# Side-chain choices in a minibinder against a Thermus universal stress protein

The target was a universal stress protein from Thermus, and the sequence used may represent a single domain.

Target sequence: MARYLVVAHRTAKSPELAELRSQDPVDKGPEGARLARESRFVLLVPAVPPAGWVYEEGEIQRRAKEEAEAAKAALEAQGIAIEEAKPGDVSPILALEEELMAHPGEYQAIVLATLPPGLSRWLRLDVHSQAERFGLPVIHVIAH

Starting minibinder, 76 residues: DAELAARKQRVLREARAGDPRRADASYRMFLAYYEFDADVPDEDVRSFYREIMRVARPNPEIAAIFRRNHRVVLGN

Backbone model:
């Protein structure tokens, strides 16, 4: 049973994410449909404030929790079972690092649900170098 | 870029004030801006990092926080 960390920037409404209900993000062969039904998804939603937003720690955390809950609901409406939706830090890269460090060995891969600017510099690396950065395979679900 | 300058000044202010939690939060907000707004050059971020490390030197806890956050985001 595989457990995947799905990183979503803003609201995860991409139609490409709907494939997670029917095709395992790692195993694309004939077994992928069966594995998809057994796979578990944890959603990580970084707490990114709008530009010009005055930082209020409690308000940023409240908004991040609301965005995480909304993203979970949206994906579940598309038939994707989300085990948990976690608000992350304001920095997507720090949120990802902190989650992986808090849950060592718990995830099989990182699934990037969108291509946000906040990950753009890391995403310019080839897939092998991206995986080496966090010690896990990185899977891009095409959002554009 | 007025937003970038404002976030830099917030980091410097919090580092000088000496509260590790506020310093951490301010630098995370700066790094998030860098991560999301592609117009910020990597060298500007690295130059700013050198500046905040000089300011944080009297406070090893803040210096360690800045060093860790920078390394995670910038990859070195």
């Amino acid at each position: 049973m595989a457990r995947y960390l799905v990183v979503a920037h803003r609201t995860a409404k991409s139609p490409e994410l709907a494939e997670l209900r029917s095709q395992d993000p790692v195993d694309k062969g004939p077994e992928g449909a069966r594995l998809a039904r057994e796979s578990r998804f944890v959603l990580l939603v970084p707490a990114v404030p709008p530009a010009g937003w005055v930082y209020e720690e409690g308000e940023i955390q409240r908004r991040a929790k609301e965005e995480a809950e909304a993203a979970k609901a949206a994906l579940e409406a598309q038939g994707i079972a989300i085990e948990e939706a976690k608000p992350g830090d304001v920095s997507p890269i720090l949120a990802l690092e902190e989650e992986l460090m808090a849950h060592p060995g718990e995830y099989q891969a990182i699934v990037l649900a969108t291509l946000p600017p906040g990950l753009s510099r890391w995403l310019r690396l080839d897939v092998h170098s991206q995986a080496e950065r966090f010690g896990l395979p990185v899977i891009h679900v095409i959002a554009h | 870029d007025a937003e970038l300058a404002a976030r830099k000044q917030r980091v410097l202010r919090e580092a000088r004030a000496g509260d590790p939690r506020r310093a951490d939060a301010s630098y995370r907000m700066f790094l998030a801006y860098y991560e999301f707004d592609a117009d910020v050059p990597d060298e500007d971020v690295r130059s700013f990092y050198r500046e905040i490390m000089r300011v944080a030197r009297p406070n090893p806890e803040i210096a360690a926080i800045f060093r860790r956050n920078h390394r995670v985001v910038l990859g070195n």

The target site centred on a largely nonpolar stretch from Val90 to Leu94, where a loop ran into a helix. Acidic residues (Asp89, Glu97 and Glu98) and loops bearing aromatic and basic side chains surrounded it. The binder met this surface mainly with its second and fourth helices.

All structures and binding effects described here were predicted by computation, and none was measured. Each design was made from, and compared with, the best sequence up to that point, called the template.

## 1. Glu35 to Asn and Phe36 to Tyr

Changing binder Glu35 to Asn and Phe36 to Tyr, both in helix 2, gave a design that ranked worse. Glu35 had hydrogen-bonded to target Ser91 and the Ile93 backbone, while Phe36 lay against target His9, Pro92 and Gly118. The variant could not be placed reliably. A shorter, neutral Asn may have been unable to keep those bonds.

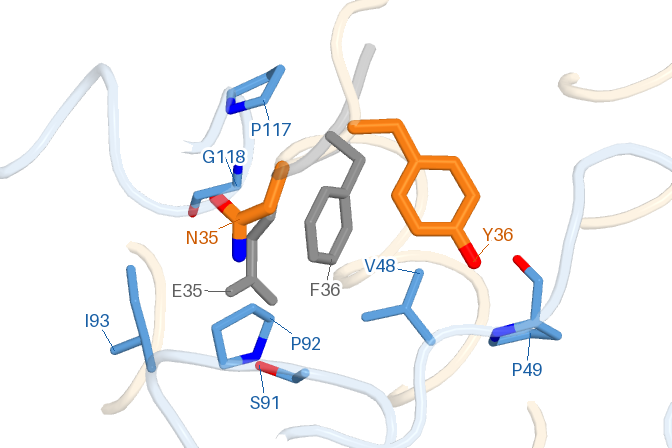
Glu35 to Asn and Phe36 to Tyr, overlaid on the template's pose, with old side chains gray, new ones orange and target residues, including Ser91, Pro92 and Ile93, blue. Throughout, dashed lines are the polar contacts of just the one model drawn; the description keeps to bonds found in a majority of the models.

## 2. Phe36 to Tyr and Asp37 to Ser

Binder Phe36 to Tyr with Asp37 to Ser was predicted to strengthen binding. Tyr36 kept an aromatic ring on target Pro92 and reached Val48. In the following loop, Asp37 had only grazed target Arg121, whereas Ser37 hydrogen-bonded to it through the binder backbone. Either substitution could have helped, and both entered the template.

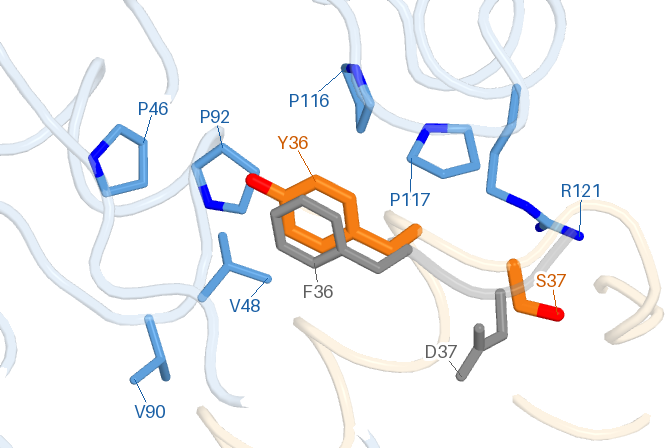
Phe36 to Tyr and Asp37 to Ser near target Val48, Pro92 and Arg121.

## 3. Gln9 to Glu and Ser37 to Asn

With binder Gln9 changed to Glu and Ser37 to Asn, the ranking stayed about the same, and the template was retained. Position 9 in helix 1 made no lasting target contact in either form. Asn37 preserved the bond to target Arg121, plausibly because a backbone interaction can tolerate different side chains.

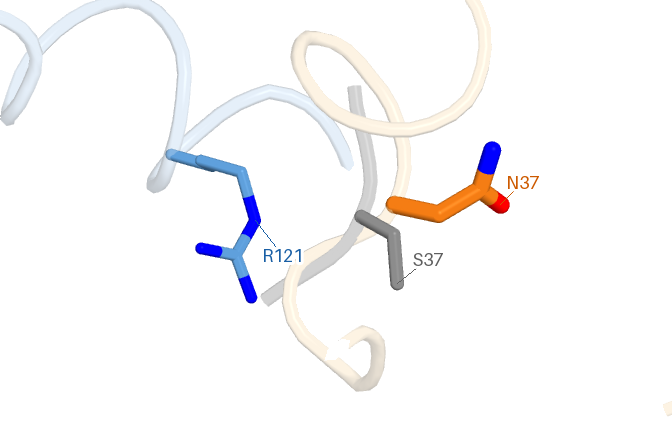
Ser37 to Asn beside target Arg121.

## 4. Tyr36 to Met and Asp39 to Gln

Predicted affinity fell when binder Tyr36 became Met and Asp39 became Gln. Met36 touched target His9 and Pro92 but gave up Val48, while loop position 39 remained marginal to target Arg121. A flexible chain may have filled this space less well than a flat ring, although the lost charge at 39 could also have mattered.

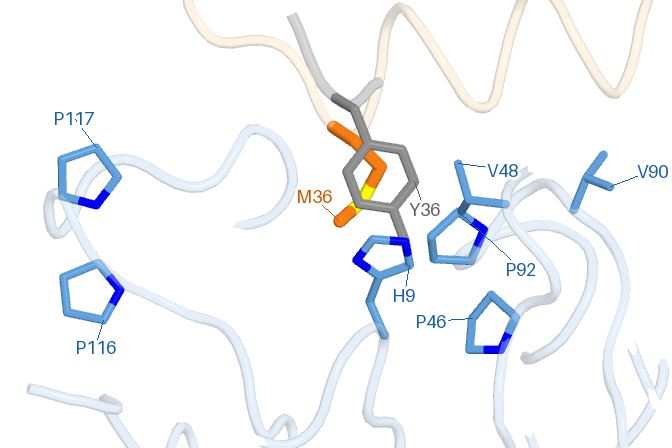
Tyr36 to Met among target His9, Val48 and Pro92.

## 5. Arg21 to Tyr and Glu35 to Asp

The binder's helix 2 substitutions Arg21 to Tyr and Glu35 to Asp ranked far worse, yielding no dependable complex. Tyr could not reproduce Arg21's salt bridge to target Glu57. Asp kept Glu35's charge but was one methylene shorter, perhaps too short to engage both target Ser91 and the Ile93 backbone.

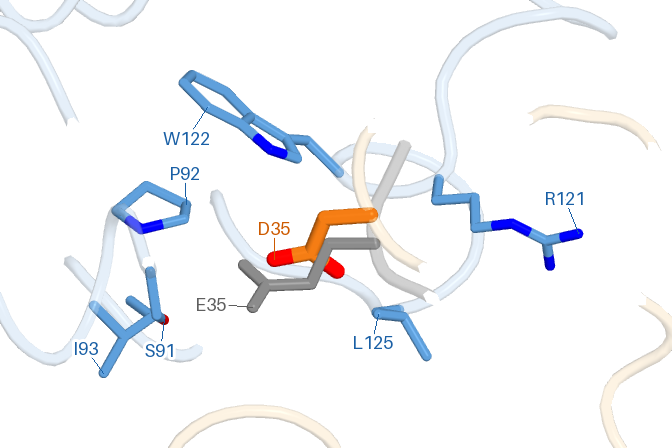
Glu35 to Asp beside target Ser91, Pro92 and Ile93.

## 6. Ala32 to Leu and Asn69 to Asp

Changing binder Ala32 to Leu and Asn69 to Asp produced a far poorer predicted binder, whose position was uncertain. Ala32 in helix 2 had nestled against target Val90 and Ser91, and Asn69 in helix 4 against Leu94. Leu may have been too bulky, and Asp may have been unwelcome on a nonpolar patch bordered by acids.

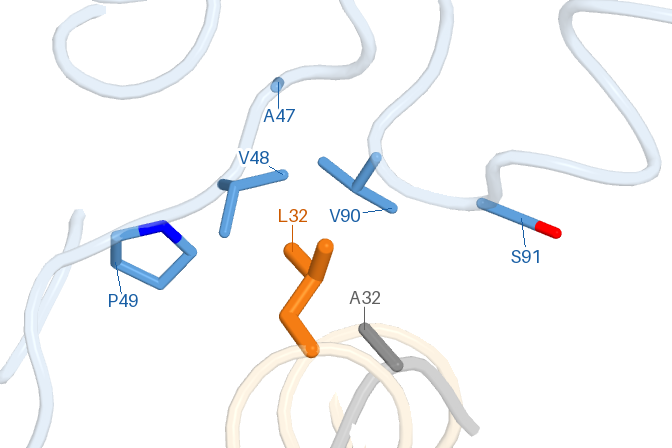
Ala32 to Leu facing target Val90 and Ser91.

## 7. Tyr36 to Trp and Val73 to Met

Binder Tyr36 to Trp with Val73 to Met was predicted to weaken binding. Trp36 kept target Pro92, exchanged Val48 for His9 and Trp122, and hydrogen-bonded to the Val90 backbone. In helix 4, Met73 kept target Ile93 and made a backbone bond to Gln130, but left Leu94. The new hydrogen bonds apparently did not offset the altered packing.

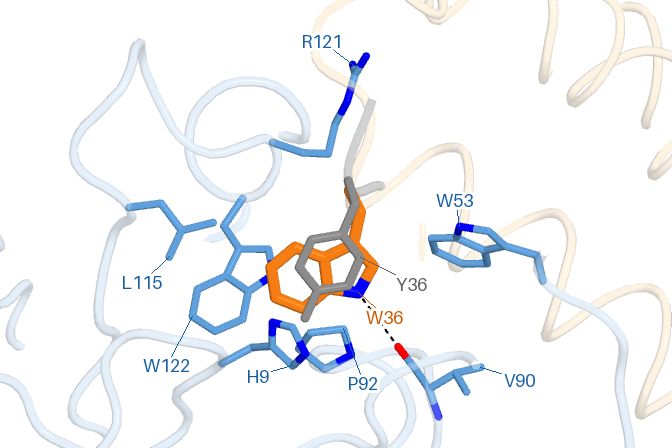
Tyr36 to Trp among target His9, Val90, Pro92 and Trp122.

## 8. Arg21 to Tyr and Arg28 to Gln

After binder Arg21 became Tyr and Arg28 became Gln, predicted affinity fell sharply, and no trustworthy arrangement emerged. Arg28 in helix 2 had bridged target Asp89 and Glu98 while resting on Leu94, and Arg21 had paired with target Glu57. Removing both positive charges probably cost much of the attraction to these acids.

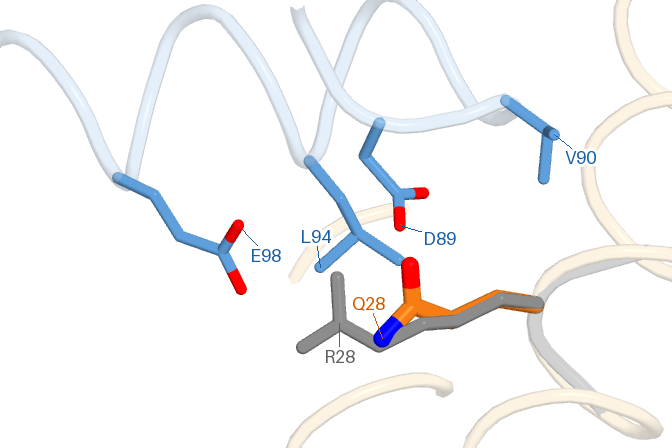
Arg28 to Gln, overlaid on the template's pose, near target Asp89, Leu94 and Glu98.

## 9. Ala32 to Trp and Ala38 to Gln

The design carrying binder Ala32 to Trp and Ala38 to Gln ranked far worse and lacked a reliable binding mode. Loop residue Ala38 had bonded to target Arg121 through its backbone, which Gln could in principle also do. Crowding of target Val90 and Ser91 by the large indole at 32 therefore seemed the likelier cause.

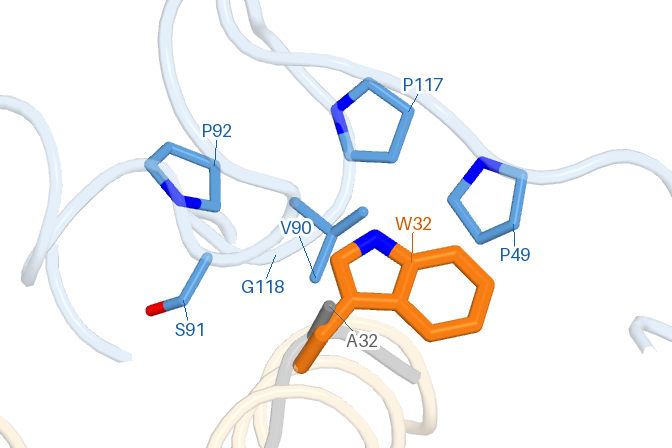
Ala32 to Trp near target Val90, Ser91 and Pro92.

## 10. Arg7 to Trp and Ser37 to Asn

Changing binder Arg7 to Trp and Ser37 to Asn gave a better predicted binder, which became the template. Arg7 in helix 1 had merely brushed target Pro49 and Pro50, but Trp7 lay against the Trp53 and Tyr55 rings. Asn37 loosened its contact with target Arg121, binder Glu35 gained a backbone bond to that residue, and binder Arg21 lost its salt bridge. Since Asn37 had accompanied no change in design 3, the aromatic packing was the more probable benefit.

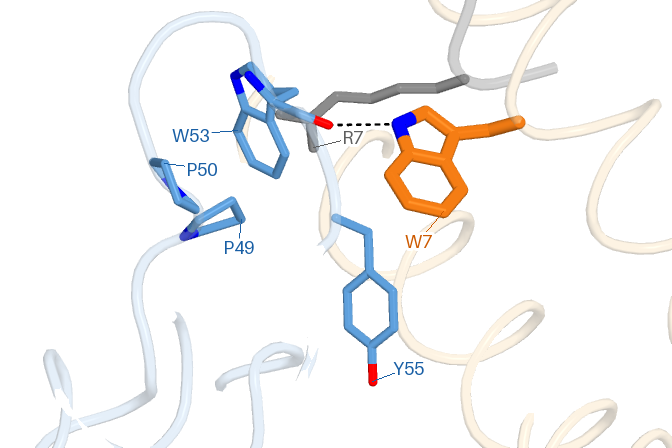
Arg7 to Trp beside target Pro49, Pro50, Trp53 and Tyr55.

## 11. Glu35 to Lys and Val40 to Arg

Binder Glu35 to Lys with Val40 to Arg was predicted to weaken binding greatly, leaving the complex poorly defined. Lys could not accept a hydrogen bond from the target Ile93 backbone as a carboxylate could. Loop residue Val40 had made a backbone bond to target Arg121, so Arg there may also have brought like charges together.

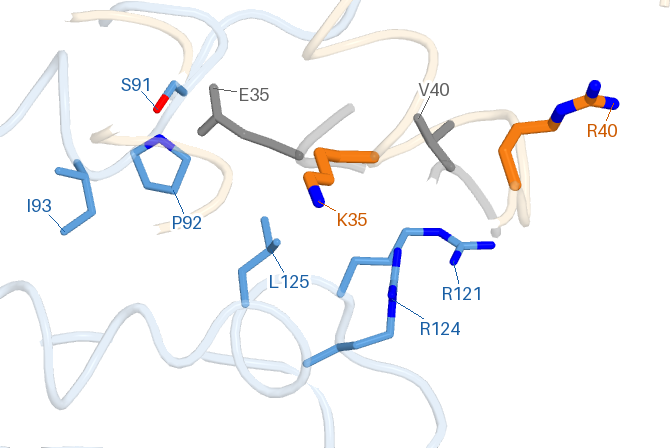
Glu35 to Lys and Val40 to Arg near target Ser91, Ile93 and Arg121.

## 12. Glu3 to Ser and Arg10 to Tyr

In binder helix 1, Glu3 to Ser with Arg10 to Tyr ranked worse. Ser3 lost a faint contact with target Gly52 and Trp53, while Tyr10 sat more fully on target Tyr55 than Arg had. Binder Tyr36 gained target Pro49, and binder Glu35 lost its backbone bond to target Arg121. These mixed changes offered no clear explanation.

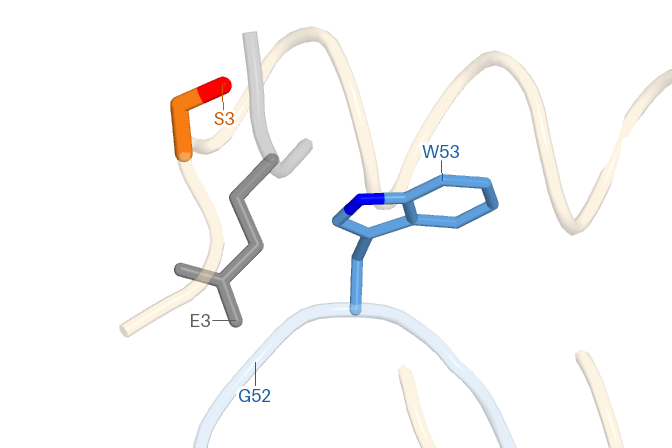
Glu3 to Ser beside target Gly52 and Trp53.

## 13. Ala32 to Tyr and Tyr36 to Thr

When binder Ala32 became Tyr and Tyr36 became Thr, predicted affinity fell steeply. Tyr32 hydrogen-bonded to target His9 and touched Pro49 and Val90, but left Ser91. Both Thr36 and binder Glu35 lost contact with target Pro92. Moving the ring one helical turn earlier seemed to unseat this end of helix 2, despite gains elsewhere at target Tyr55 and Glu57.

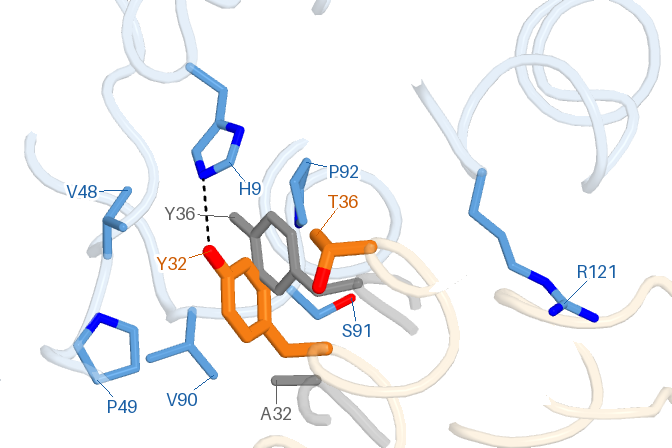
Ala32 to Tyr and Tyr36 to Thr among target His9, Pro49, Val90 and Pro92.

## 14. Trp7 to Leu and Asp42 to Arg

With binder Trp7 changed to Leu and Asp42 to Arg, predicted affinity rose, and both substitutions joined the template. Leu7 kept target Trp53 but released Tyr55, which binder Arg10 now engaged through packing and a hydrogen bond to its backbone. In helix 3, position 42 switched salt-bridge partners from target Arg121 to Asp126. Binder Arg22 gained contact with target Glu57, while binder Tyr34 and Glu35 lost contacts with target Arg121. The smaller Leu may have made room for Arg10, but the new charge pair could equally have helped.

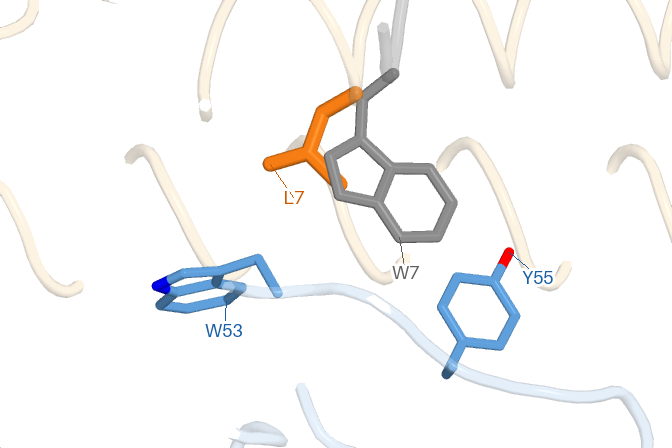
Trp7 to Leu beside target Trp53 and Tyr55.

## 15. Glu35 to Ala and Tyr36 to Lys

Binder Glu35 to Ala with Tyr36 to Lys ranked far worse, and no credible docked structure resulted. By now Tyr36 occupied a nonpolar pocket of target Pro49, Trp53, Pro92, Pro116, Leu119 and Trp122, probably a poor home for charged Lys. Ala also lacked the carboxylate that had bonded to target Ser91 and Ile93.

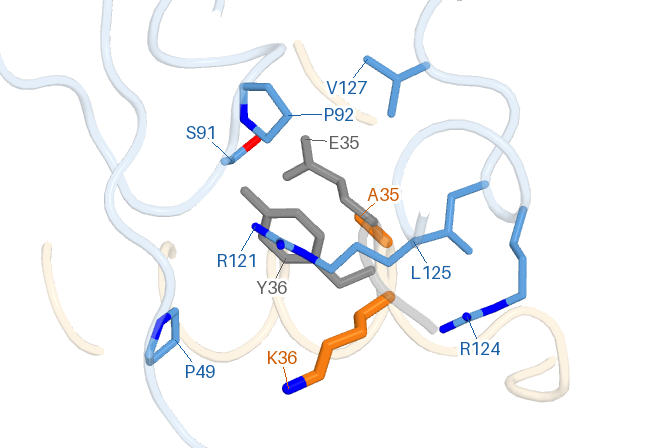
Glu35 to Ala and Tyr36 to Lys near target Pro49, Ser91 and Pro92.

## 16. Glu35 to Asp and Arg68 to Tyr

Changing binder Glu35 to Asp and Arg68 to Tyr made a far poorer predicted binder. Asp35 still bonded to target Ser91 but missed the Ile93 backbone, suggesting again that length mattered. In helix 4, Tyr68 only skimmed target Glu97 and Glu98, where Arg had formed salt bridges, and binder Asn69 left target Leu94. Either substitution could have driven the decline.

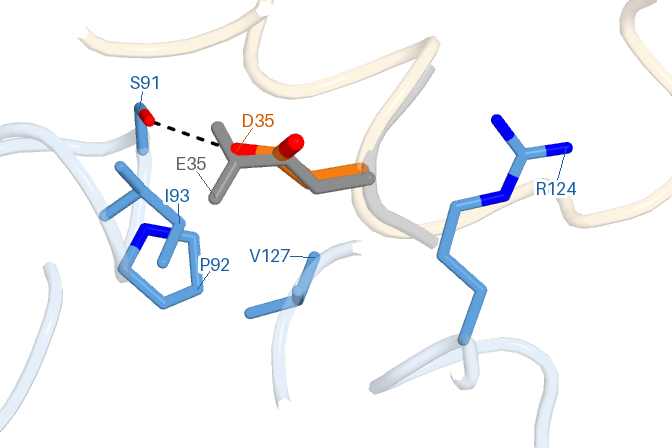
Glu35 to Asp near target Ser91, Pro92, Ile93 and Val127.

## 17. Ala32 to Leu and Ala38 to Leu

Binder Ala32 to Leu with Ala38 to Leu was predicted to weaken binding severely. Leu32 touched target Pro49 and Trp53 but no longer Val90 or Ser91, and binder Arg28 lost its salt bridge to target Asp89. Leu38 kept its backbone bond to target Arg124 and added packing. This pattern suggested that bulk at 32 disturbed the seating of helix 2.

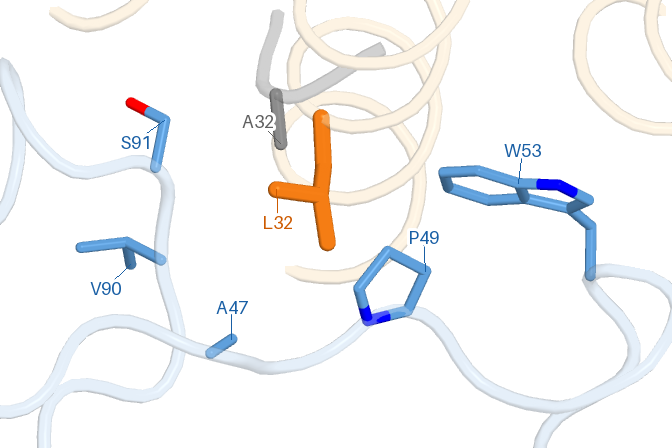
Ala32 to Leu among target Pro49, Trp53, Val90 and Ser91.

## 18. Met29 to His and Glu35 to Arg

The binder's helix 2 pair Met29 to His and Glu35 to Arg ranked far worse. Met29 had spanned target Pro50, Trp53, Tyr55, Ile60 and Val90, whereas the more polar His kept only Tyr55. Arg35 abandoned target Ser91 and Ile93 for a salt bridge with Asp126. The binder shifted and shed helix 1 contacts, losses that the new charge pair apparently could not repay.

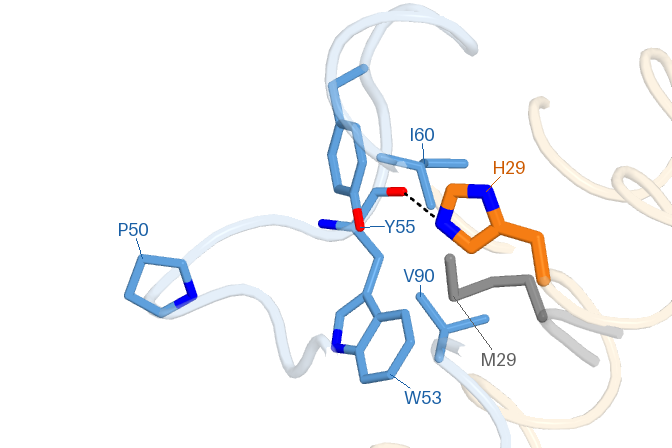
Met29 to His among target Pro50, Trp53, Tyr55, Ile60 and Val90.

## 19. Glu3 to Asp and Val72 to Arg

With binder Glu3 changed to Asp and Val72 to Arg, predicted affinity fell. Asp3 kept target Trp53 but lost Gly52. In helix 4, Arg72 lost target Ile93 and the backbone bond to Arg133, while binder Arg68 lost its salt bridges to target Glu97 and Glu98. The neighbouring binder arginines may have interfered with each other.

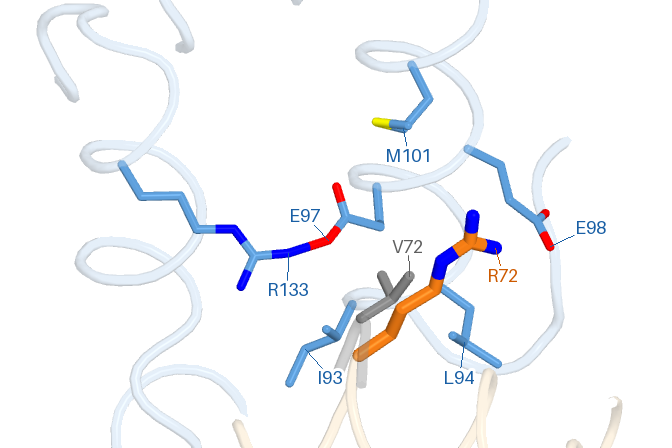
Val72 to Arg near target Ile93, Leu94, Glu97, Glu98 and Arg133.

## The resulting design and the target's preferences

Design 14 was the best overall and ranked far better than the start. It carried Arg7 to Leu, Phe36 to Tyr, Asp37 to Asn and Asp42 to Arg, and its interface was predicted with confidence.

Final sequence: DAELAALKQRVLREARAGDPRRADASYRMFLAYYEYNADVPREDVRSFYREIMRVARPNPEIAAIFRRNHRVVLGN

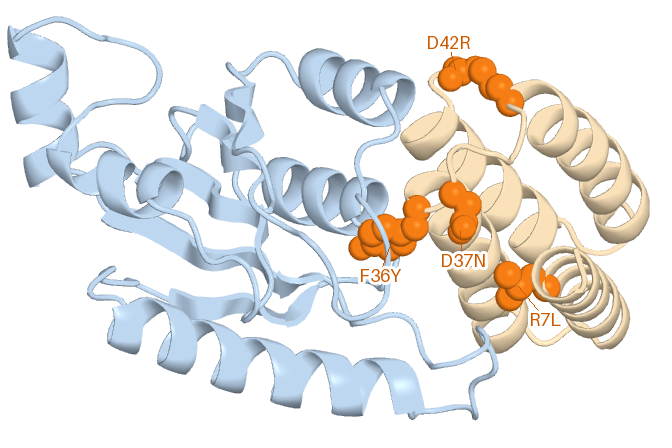
The whole final complex, with the target pale blue, the binder pale orange and side chains differing from the start as orange spheres.

Because substitutions came in pairs, preferences at single positions remained inferences. At the centre, the predictions favored a small Ala32 against target Val90 and Ser91, a Glu35 long enough to bond to target Ser91 and the Ile93 backbone, and an aromatic Tyr36 on target Pro92. Nonpolar binder Leu7 and Met29 covered the target's Trp53 loop, while compact Val72 and Val73 covered target Ile93 and Leu94.

At the rim, the predictions favored binder arginines facing target acids: Arg22 with Glu57, Arg28 with Asp89 and Glu98, Arg42 with Asp126, and Arg68 with Glu97 and Glu98. They disfavored designs that enlarged binder Ala32, replaced Glu35 or Tyr36, removed the charge at 28 or 68, or put polar or charged side chains at 29 or 72.